Interviewer: The target is the ATP synthase epsilon chain from Fusobacteriota, possibly just one domain of it: MTNFNLEIVTPQKVILKEEATMVIARTIVGDIGILANHAPLVTELALGEMKIKHGDKEKDFFISGGFLEISKDKVLILADKAINAKDIDIEKEKEEKELYEAKLKKLSEDREIATTQQALKESLKKIELGSRRY

The starting design is a 70-residue minibinder: MEVELRFGNGGTVAETEEEAKRMLERFEKTYEKFRRFFEDEDSEEREEVMAQLERIRSTLEEALEELEKQ

The predicted pose of the binder on its target:
């Protein structure tokens, strides 16, 4: 199976640089499956799971925001936030979920509501992904 | 999980002028986040990431320009 280079970068650091055989990413236009020799593409990422396959190995990442670029020999993920599902602290995310839920009950401003809803969605997805470890 | 290959105009999935404009606006916010956080890092990796960001911006600008001609 043909490999391609994959790079995941956030503004703070390089998260991952490795070869992959397939990447499945959630974009604003739906889920996209990427294999070697995929046509060039730039698109915006949506909040969700990114699945990275290399042979029979698989890694799952939480991705929130950013951009995906497919070039001839490289797939670049420029993510606002990215975390390997194995590294998610589920208890912390459950606590944050409760905090955001309580905050939403008290908010009246549209902008603050939207920001808090996004944070809650992120915590819920992290809980989902982190709970699949076994 | 739904897996689907999608192709857009000019190397992006944007199909209308408005979609391309919104995508470029969101990309500029992403670009600024990367520029600010990598600003104090003087390394080959920073240069590579910033060059990649510039390439993506050019791709989006070209896509918008082409859609404006339609």
């Amino acid at each position: 199976m043909t490999n391609f280079n994959l790079e995941i970068v956030t503004p703070q650091k390089v998260i991952l640089k490795e070869e992959a055989t397939m990447v499945i990413a959630r974009t604003i236009v739906g889920d996209i499956g990427i294999l070697a020799n995929h046509a060039p593409l730039v698109t915006e990422l949506a909040l969700g799971e990114m699945k990275i396959k290399h042979g029979d190995k698989e890694k799952d990442f939480f991705i929130s925001g950013g951009f995906l670029e497919i070039s001839k020999d490289k797939v670049l993920i420029l993510a606002d936030k990215a975390i390997n599902a194995k590294d998610i602290d589920i208890e912390k995310e459950k606590e944050e979920k409760e905090l955001y839920e309580a905050k939403l009950k008290k908010l009246s401003e549209d902008r603050e509501i939207a920001t808090t809803q996004q944070a809650l969605k992120e915590s819920l997805k992290k809980i989902e992904l982190g709970s699949r470890r076994y | 999980m739904e897996v689907e290959l999608r192709f857009g105009n000019g190397g992006t999935v944007a199909e209308t002028e408005e979609e391309a404009k919104r995508m470029l606006e969101r990309f500029e916010k992403t670009y600024e986040k990367f520029r600010r956080f990598f600003e104090d890092e003087d390394s080959e990796e920073r240069e590579e990431v910033m060059a990649q960001l510039e390439r993506i911006r050019s791709t989006l600008e070209e896509a918008l320009e082409e859609l404006e001609k339609q």

How does it sit?

Designer: All structures and binding effects here are computed, not measured. The binder's second strand hydrogen-bonds to the backbone of target V42. Its first helix covers target F67 and a patch of V9, T10, P11 and L78, while its second lies over target V42, L76 and L78. Salt bridges line the edges.

Interviewer: What do the replacements R26A and F34E do?

Designer: R26 pairs with target E44, and F34 covers the patch around target P11. The predicted effect is strongly negative. A26 loses the salt bridge, and E34 keeps only target P11 and L78. Putting charge on a greasy surface is probably costly.

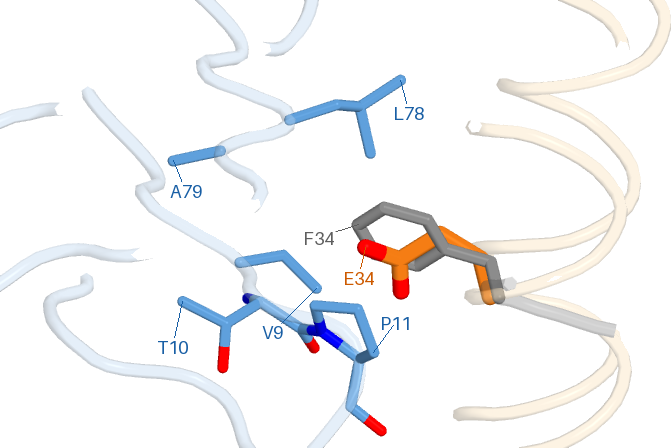
F34E by target V9, T10, P11 and L78, with the old side chain gray, the new orange and target residues blue. In every panel, a dashed line is a polar contact in that particular model; a bond that most other predictions lack is treated as absent in the text.

Interviewer: And E2H with F34I?

Designer: E2 grazes target D31; F34 covers that same patch. This scores far below the baseline, still the starting design. H2 brushes target P40 and I34 keeps the ring's partners, but the binder shifts and K33 loses target D80. Hydrophobicity alone may not suffice at 34.

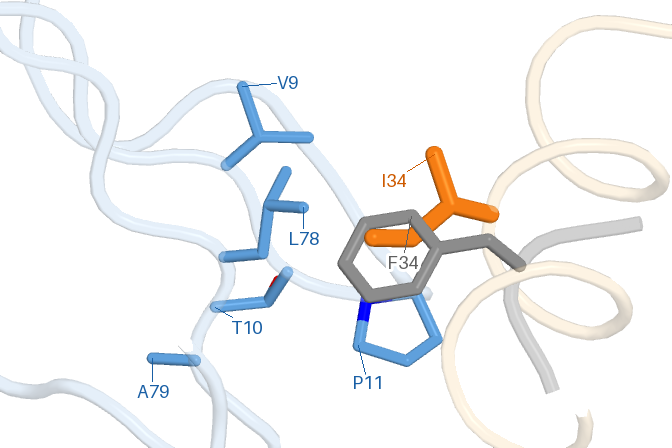
F34I beside target V9, T10, P11 and L78.

Interviewer: What about F34N and F37Y?

Designer: Both original rings rest on target P11. The pair is predicted to be deleterious. Y37 adds target Q12 and K13, but N34 hardly reaches the patch, probably being too short to fill it.

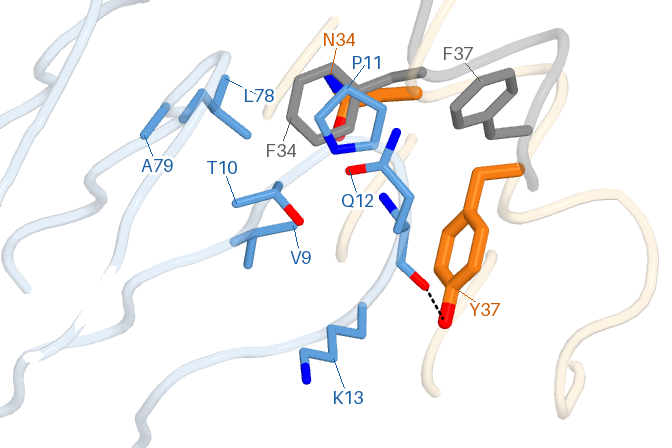
F34N and F37Y with target V9, P11, Q12, K13 and L78.

Interviewer: How do G11A and T59I fare?

Designer: G11 bonds to target V42 through the backbone, and T59 leans on that valine. The trial scores above the baseline and replaces it. The partners are unchanged. Isoleucine may suit the valine better, or alanine may steady the strand.

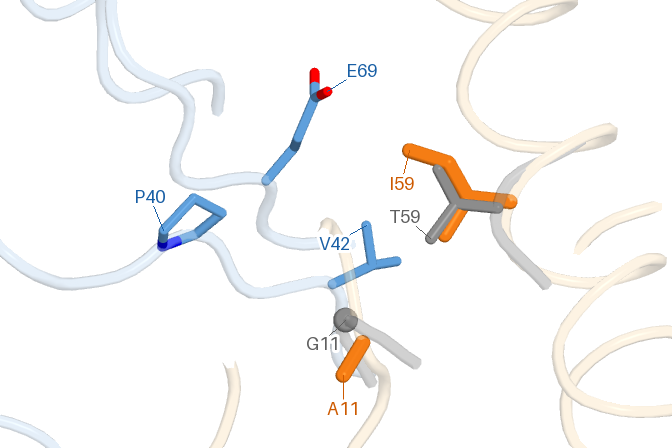
G11A and T59I near target P40, V42 and E69.

Interviewer: What happens with F37L and V49A?

Designer: F37 touches target P11, and V49 touches target V9. The predicted effect is negative. L37 meets target P11 and Q12, but A49 loses contact and L53 leaves target L78, suggesting a loosened second helix.

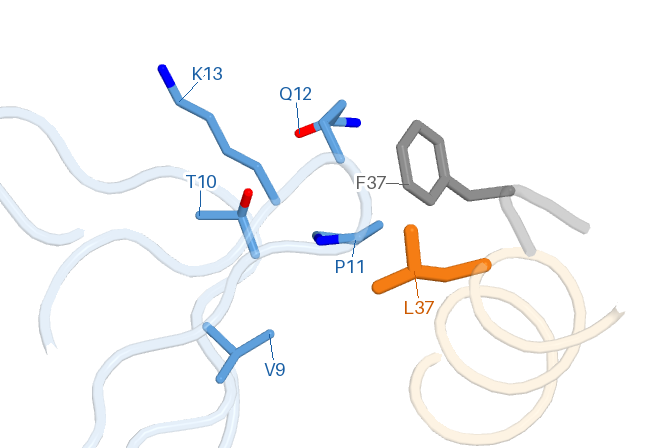
F37L beside target P11, Q12 and K13.

Interviewer: And G10V with Q52I?

Designer: G10 skims target P40; Q52 lies on target L76. They score below the baseline. V10 gains target P40 and L41, and I52 retains L76, but the binder moves, and L53 and L60 lose their hydrophobic partners, possibly outweighing the gain.

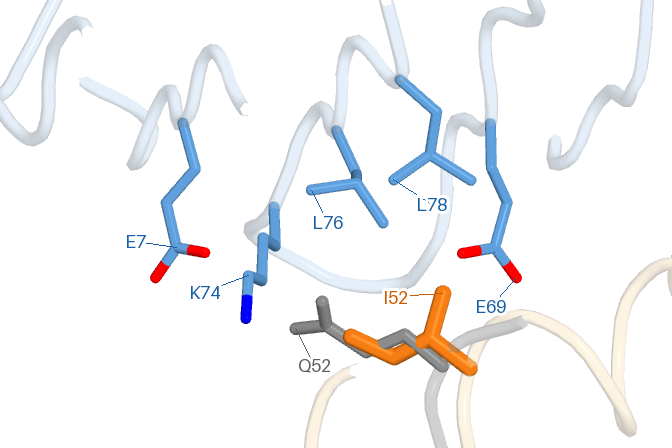
Q52I among target E69, K74, L76 and L78.

Interviewer: What of R26W, F27L, T30I and K33R together?

Designer: R26 and K33 pair with target E44 and D80, F27 sits on target F67, and T30 lightly brushes it. The set is predicted to be strongly deleterious. No reliable placement emerges, so contacts cannot explain the drop.

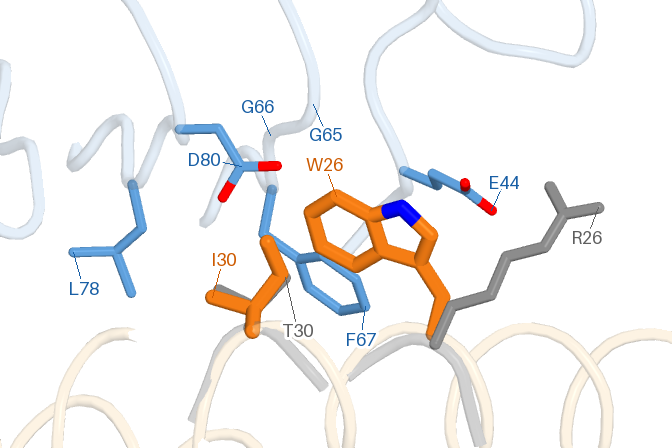
R26W and T30I with target E44, F67 and D80.

Interviewer: How about F34Y and I56V?

Designer: F34 covers the target's P11 patch, and I56 touches target E69 and L78. The pair is predicted to be beneficial and is carried forward. Y34 keeps the ring's packing and adds hydrogen bonds to the backbone of target V9, T10 and A79. V56 meets target V42 and E69. The hydroxyl plausibly satisfies backbone groups beside the greasy patch, though V56 may contribute.

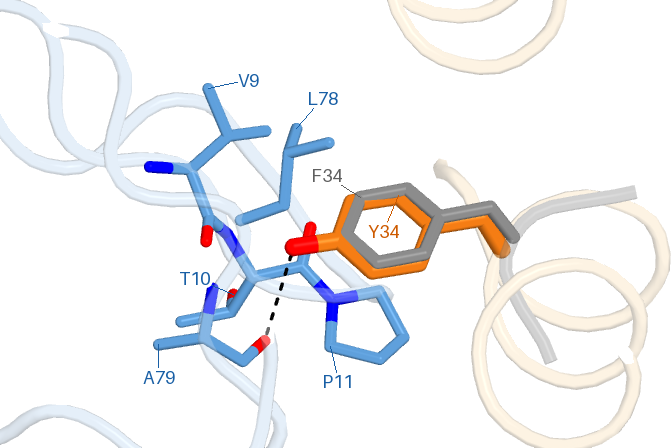
F34Y with target V9, T10, P11, L78 and A79.

Interviewer: What comes of G10V, T12V, V13A and D40P?

Designer: G10 and D40 have no lasting contact, T12 grazes target L41 and V42, and V13 rests on target V29 and T43. The predicted effect is positive, and all four join the baseline. V10 covers target P40 and L41, V12 brushes V42, and P40 of the binder stays clear. A11 and A13 add backbone bonds to target P40 and V42 respectively. Better strand pairing seems likely, though no replacement earns individual credit.

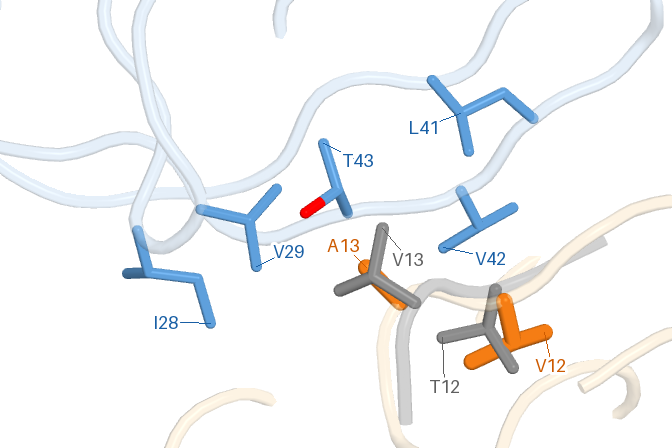
V13A and T12V by target V29, L41, V42 and T43.

Interviewer: And V12I with A13V?

Designer: V12 just reaches target V42; A13 bonds to its backbone and touches target V29 and T43. This scores below the baseline. I12 presses closer and V13 keeps alanine's partners, so the contacts offer no clear explanation.

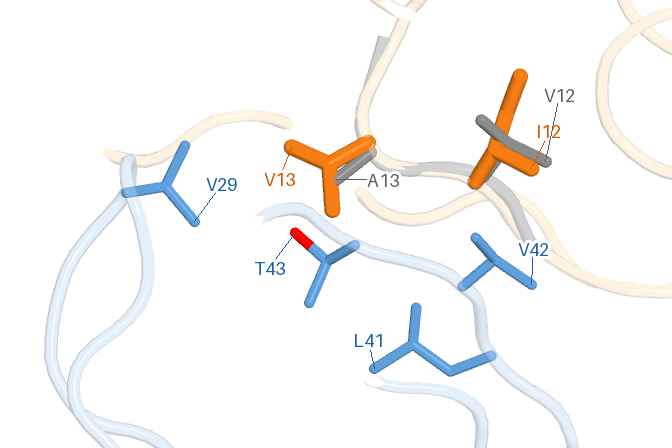
A13V and V12I by target V29, V42 and T43.

Interviewer: What do F38R and L60F do?

Designer: F38 now spans target V9 and P11 through V14, with a backbone bond to P11. L60 touches target V42 and F67. The predicted effect is strongly negative. F60 keeps both partners, but R38 holds none, which points to the lost aromatic cover.

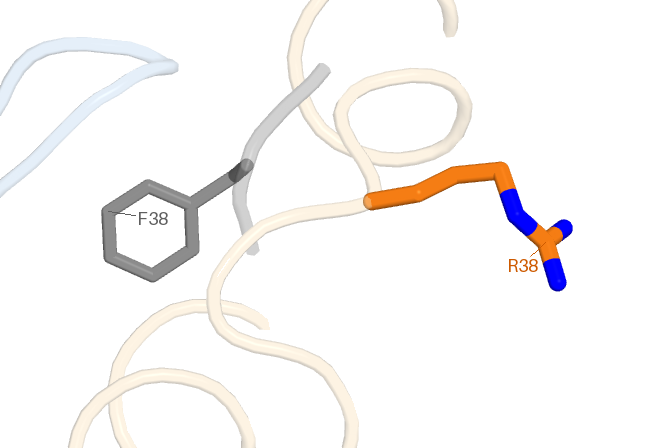
F38R, with the old binder laid onto the new pose and no target residue close enough to draw.

Interviewer: And K33Y with L60R?

Designer: K33 touches target P11 and pairs with target D80; L60 lies on target V42 and F67. They score far below the baseline. Y33 keeps P11 without the salt bridge, and R60 loses contact, probably because charge suits that hydrophobic spot poorly.

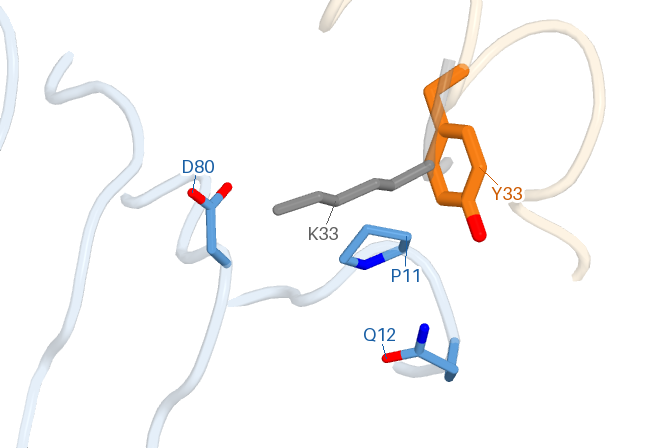
K33Y near target P11, Q12 and D80.

Interviewer: How do A11I and K33V compare?

Designer: A11 bonds to the backbone of target P40 and V42, and K33 has its target P11 and D80 contacts. The pair is predicted to be neutral, so the baseline stays. I11 keeps the bonds and adds target L41. V33 retains P11 while R26 picks up D80, perhaps compensating for the missing lysine.

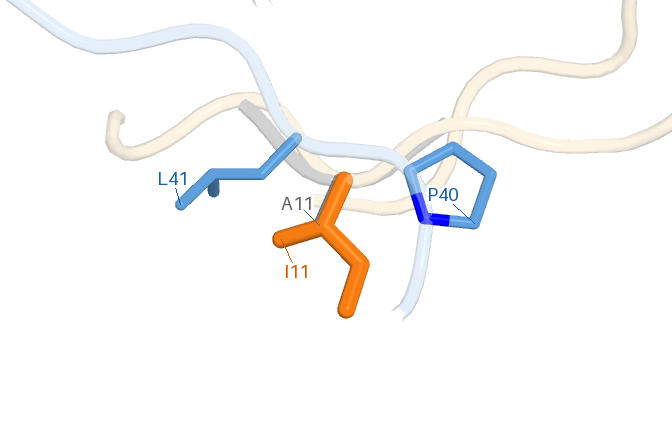
A11I beside target P40 and L41.

Interviewer: What about V12L and M23I?

Designer: V12 grazes target V42, and M23 lies on target F67. They are predicted to be strongly deleterious. L12 settles against V42 and I23 adds target I28, but L60 loses F67 and Q52 its hydrogen bond to target K74. The new shapes may unsettle neighboring contacts.

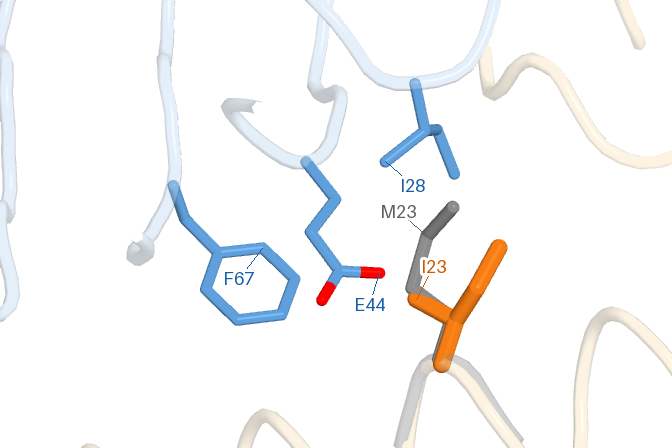
M23I among target I28, E44 and F67.

Interviewer: And A11V with F27A?

Designer: A11 pairs with the target's backbone; F27 rests on target F67. The trial scores far below the baseline. V11 behaves like the earlier isoleucine, and A27 still touches F67 with much less surface. The missing ring is the likelier cause.

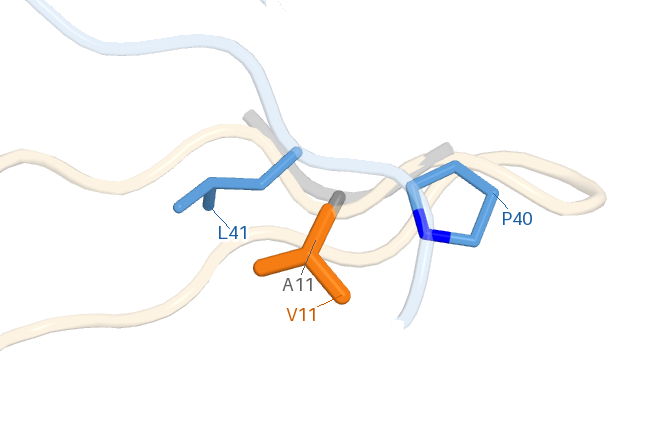
A11V beside target P40 and L41.

Interviewer: What follows from A13Y and R55L?

Designer: A13 touches target V29 and T43 and bonds to V42; R55 pairs with target E69. The predicted effect is neutral, and neither is kept. Y13 adds target L41 but loses the backbone bond, and L55 gives up the salt bridge. Extra packing may offset those losses.

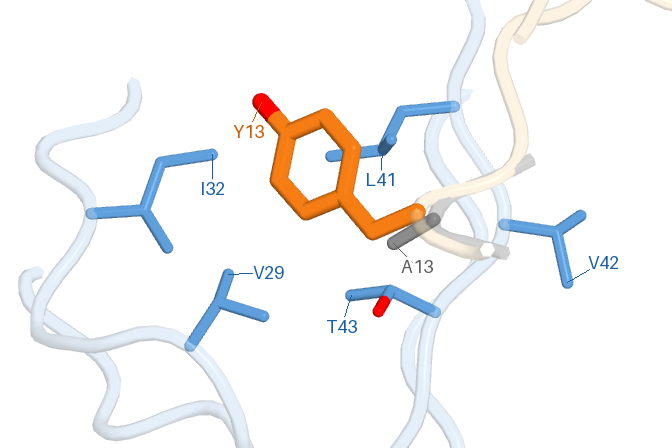
A13Y among target V29, L41, V42 and T43.

Interviewer: And A13Q with Y34V?

Designer: A13 sits by target V29, V42 and T43, while Y34 covers and hydrogen-bonds to the target's P11 patch. This scores below the baseline. Q13 gains a hydrogen bond to T43, but V34 touches only P11, probably leaving the patch underfilled.

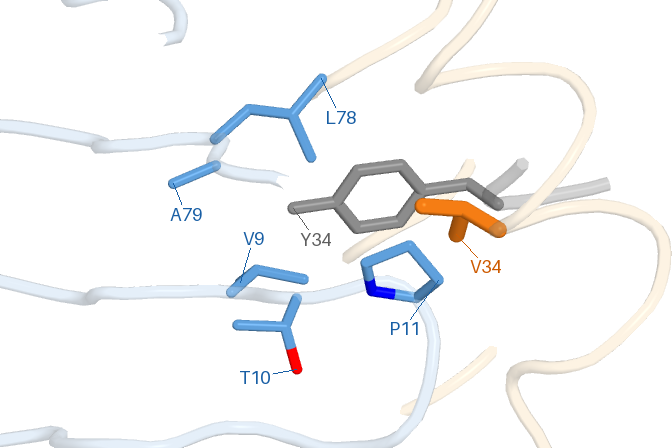
Y34V with target V9, T10, P11, L78 and A79.

Interviewer: How about F27V and Y34F?

Designer: F27 contacts target F67, and Y34 bonds to target V9, T10 and A79. The predicted effect is strongly negative. F34 preserves the packing without those bonds, and V27 offers F67 a smaller surface. Both losses could matter.

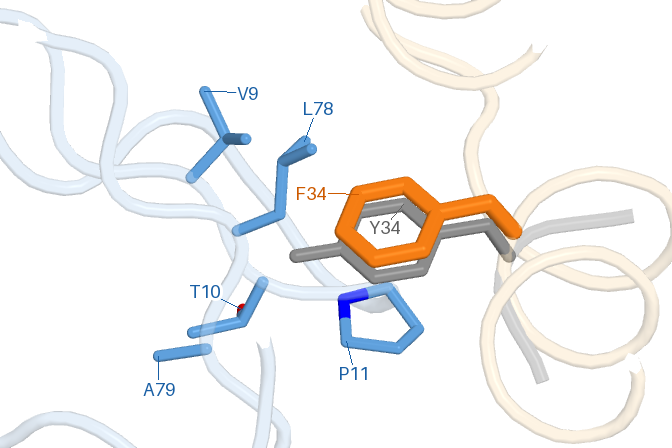
Y34F with target V9, T10, P11, L78 and A79.

Interviewer: What of M23Q, R26K, F37W and L53S?

Designer: On the target, M23 touches F67, R26 pairs with E44, F37 skims P11 and L53 covers L78. The set is predicted to be deleterious. Q23 keeps F67, K26 keeps the salt bridge and W37 remains marginal, but S53 scarcely reaches L78. Swapping greasy side chains for polar ones may be the cost.

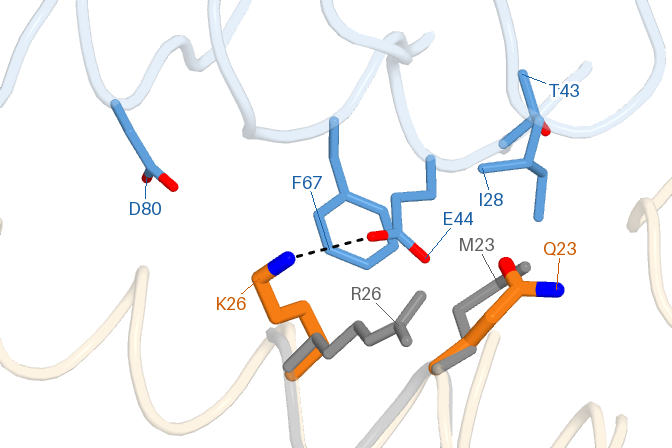
M23Q and R26K near target I28, E44 and F67.

Interviewer: Which design is best overall?

Designer: The one carrying G10V, G11A, T12V, V13A, F34Y, D40P, I56V and T59I. It scores far above the start, with a confidently predicted interface.

Its sequence is: MEVELRFGNVAVAAETEEEAKRMLERFEKTYEKYRRFFEPEDSEEREEVMAQLERVRSILEEALEELEKQ

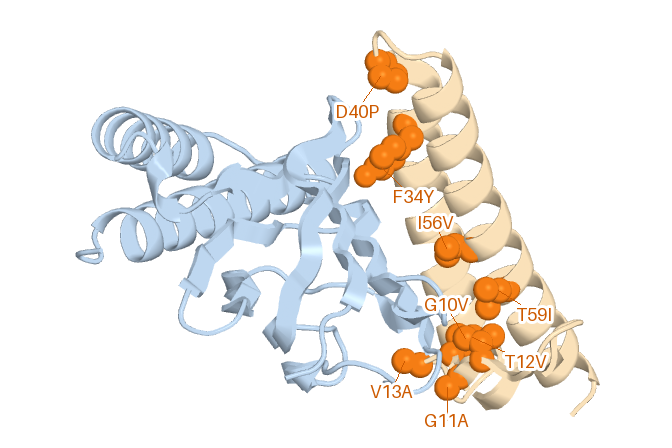
The final complex, with the target pale blue, the binder pale orange and changed side chains as orange spheres.

Interviewer: What does this target want from a binder?

Designer: The predictions favor tyrosine at binder position 34, covering the target's P11 patch and bonding to its backbone, with phenylalanine at 38 alongside and at 27 against target F67. They favor a binder strand paired with target P40 and V42, with valine at 10 and 12 and alanine at 11 and 13, although 11 and 13 can tolerate more bulk. Hydrophobic residues at binder 23, 49, 53, 59 and 60 complete the cover. R26, K33 and R55 suit the target's acidic rim, though the last two appear negotiable.

The predictions disfavor charge at binder 34, 38 or 60, and shrinking the rings at 27 or 34. Since every trial combines replacements, these single-position preferences remain inferences.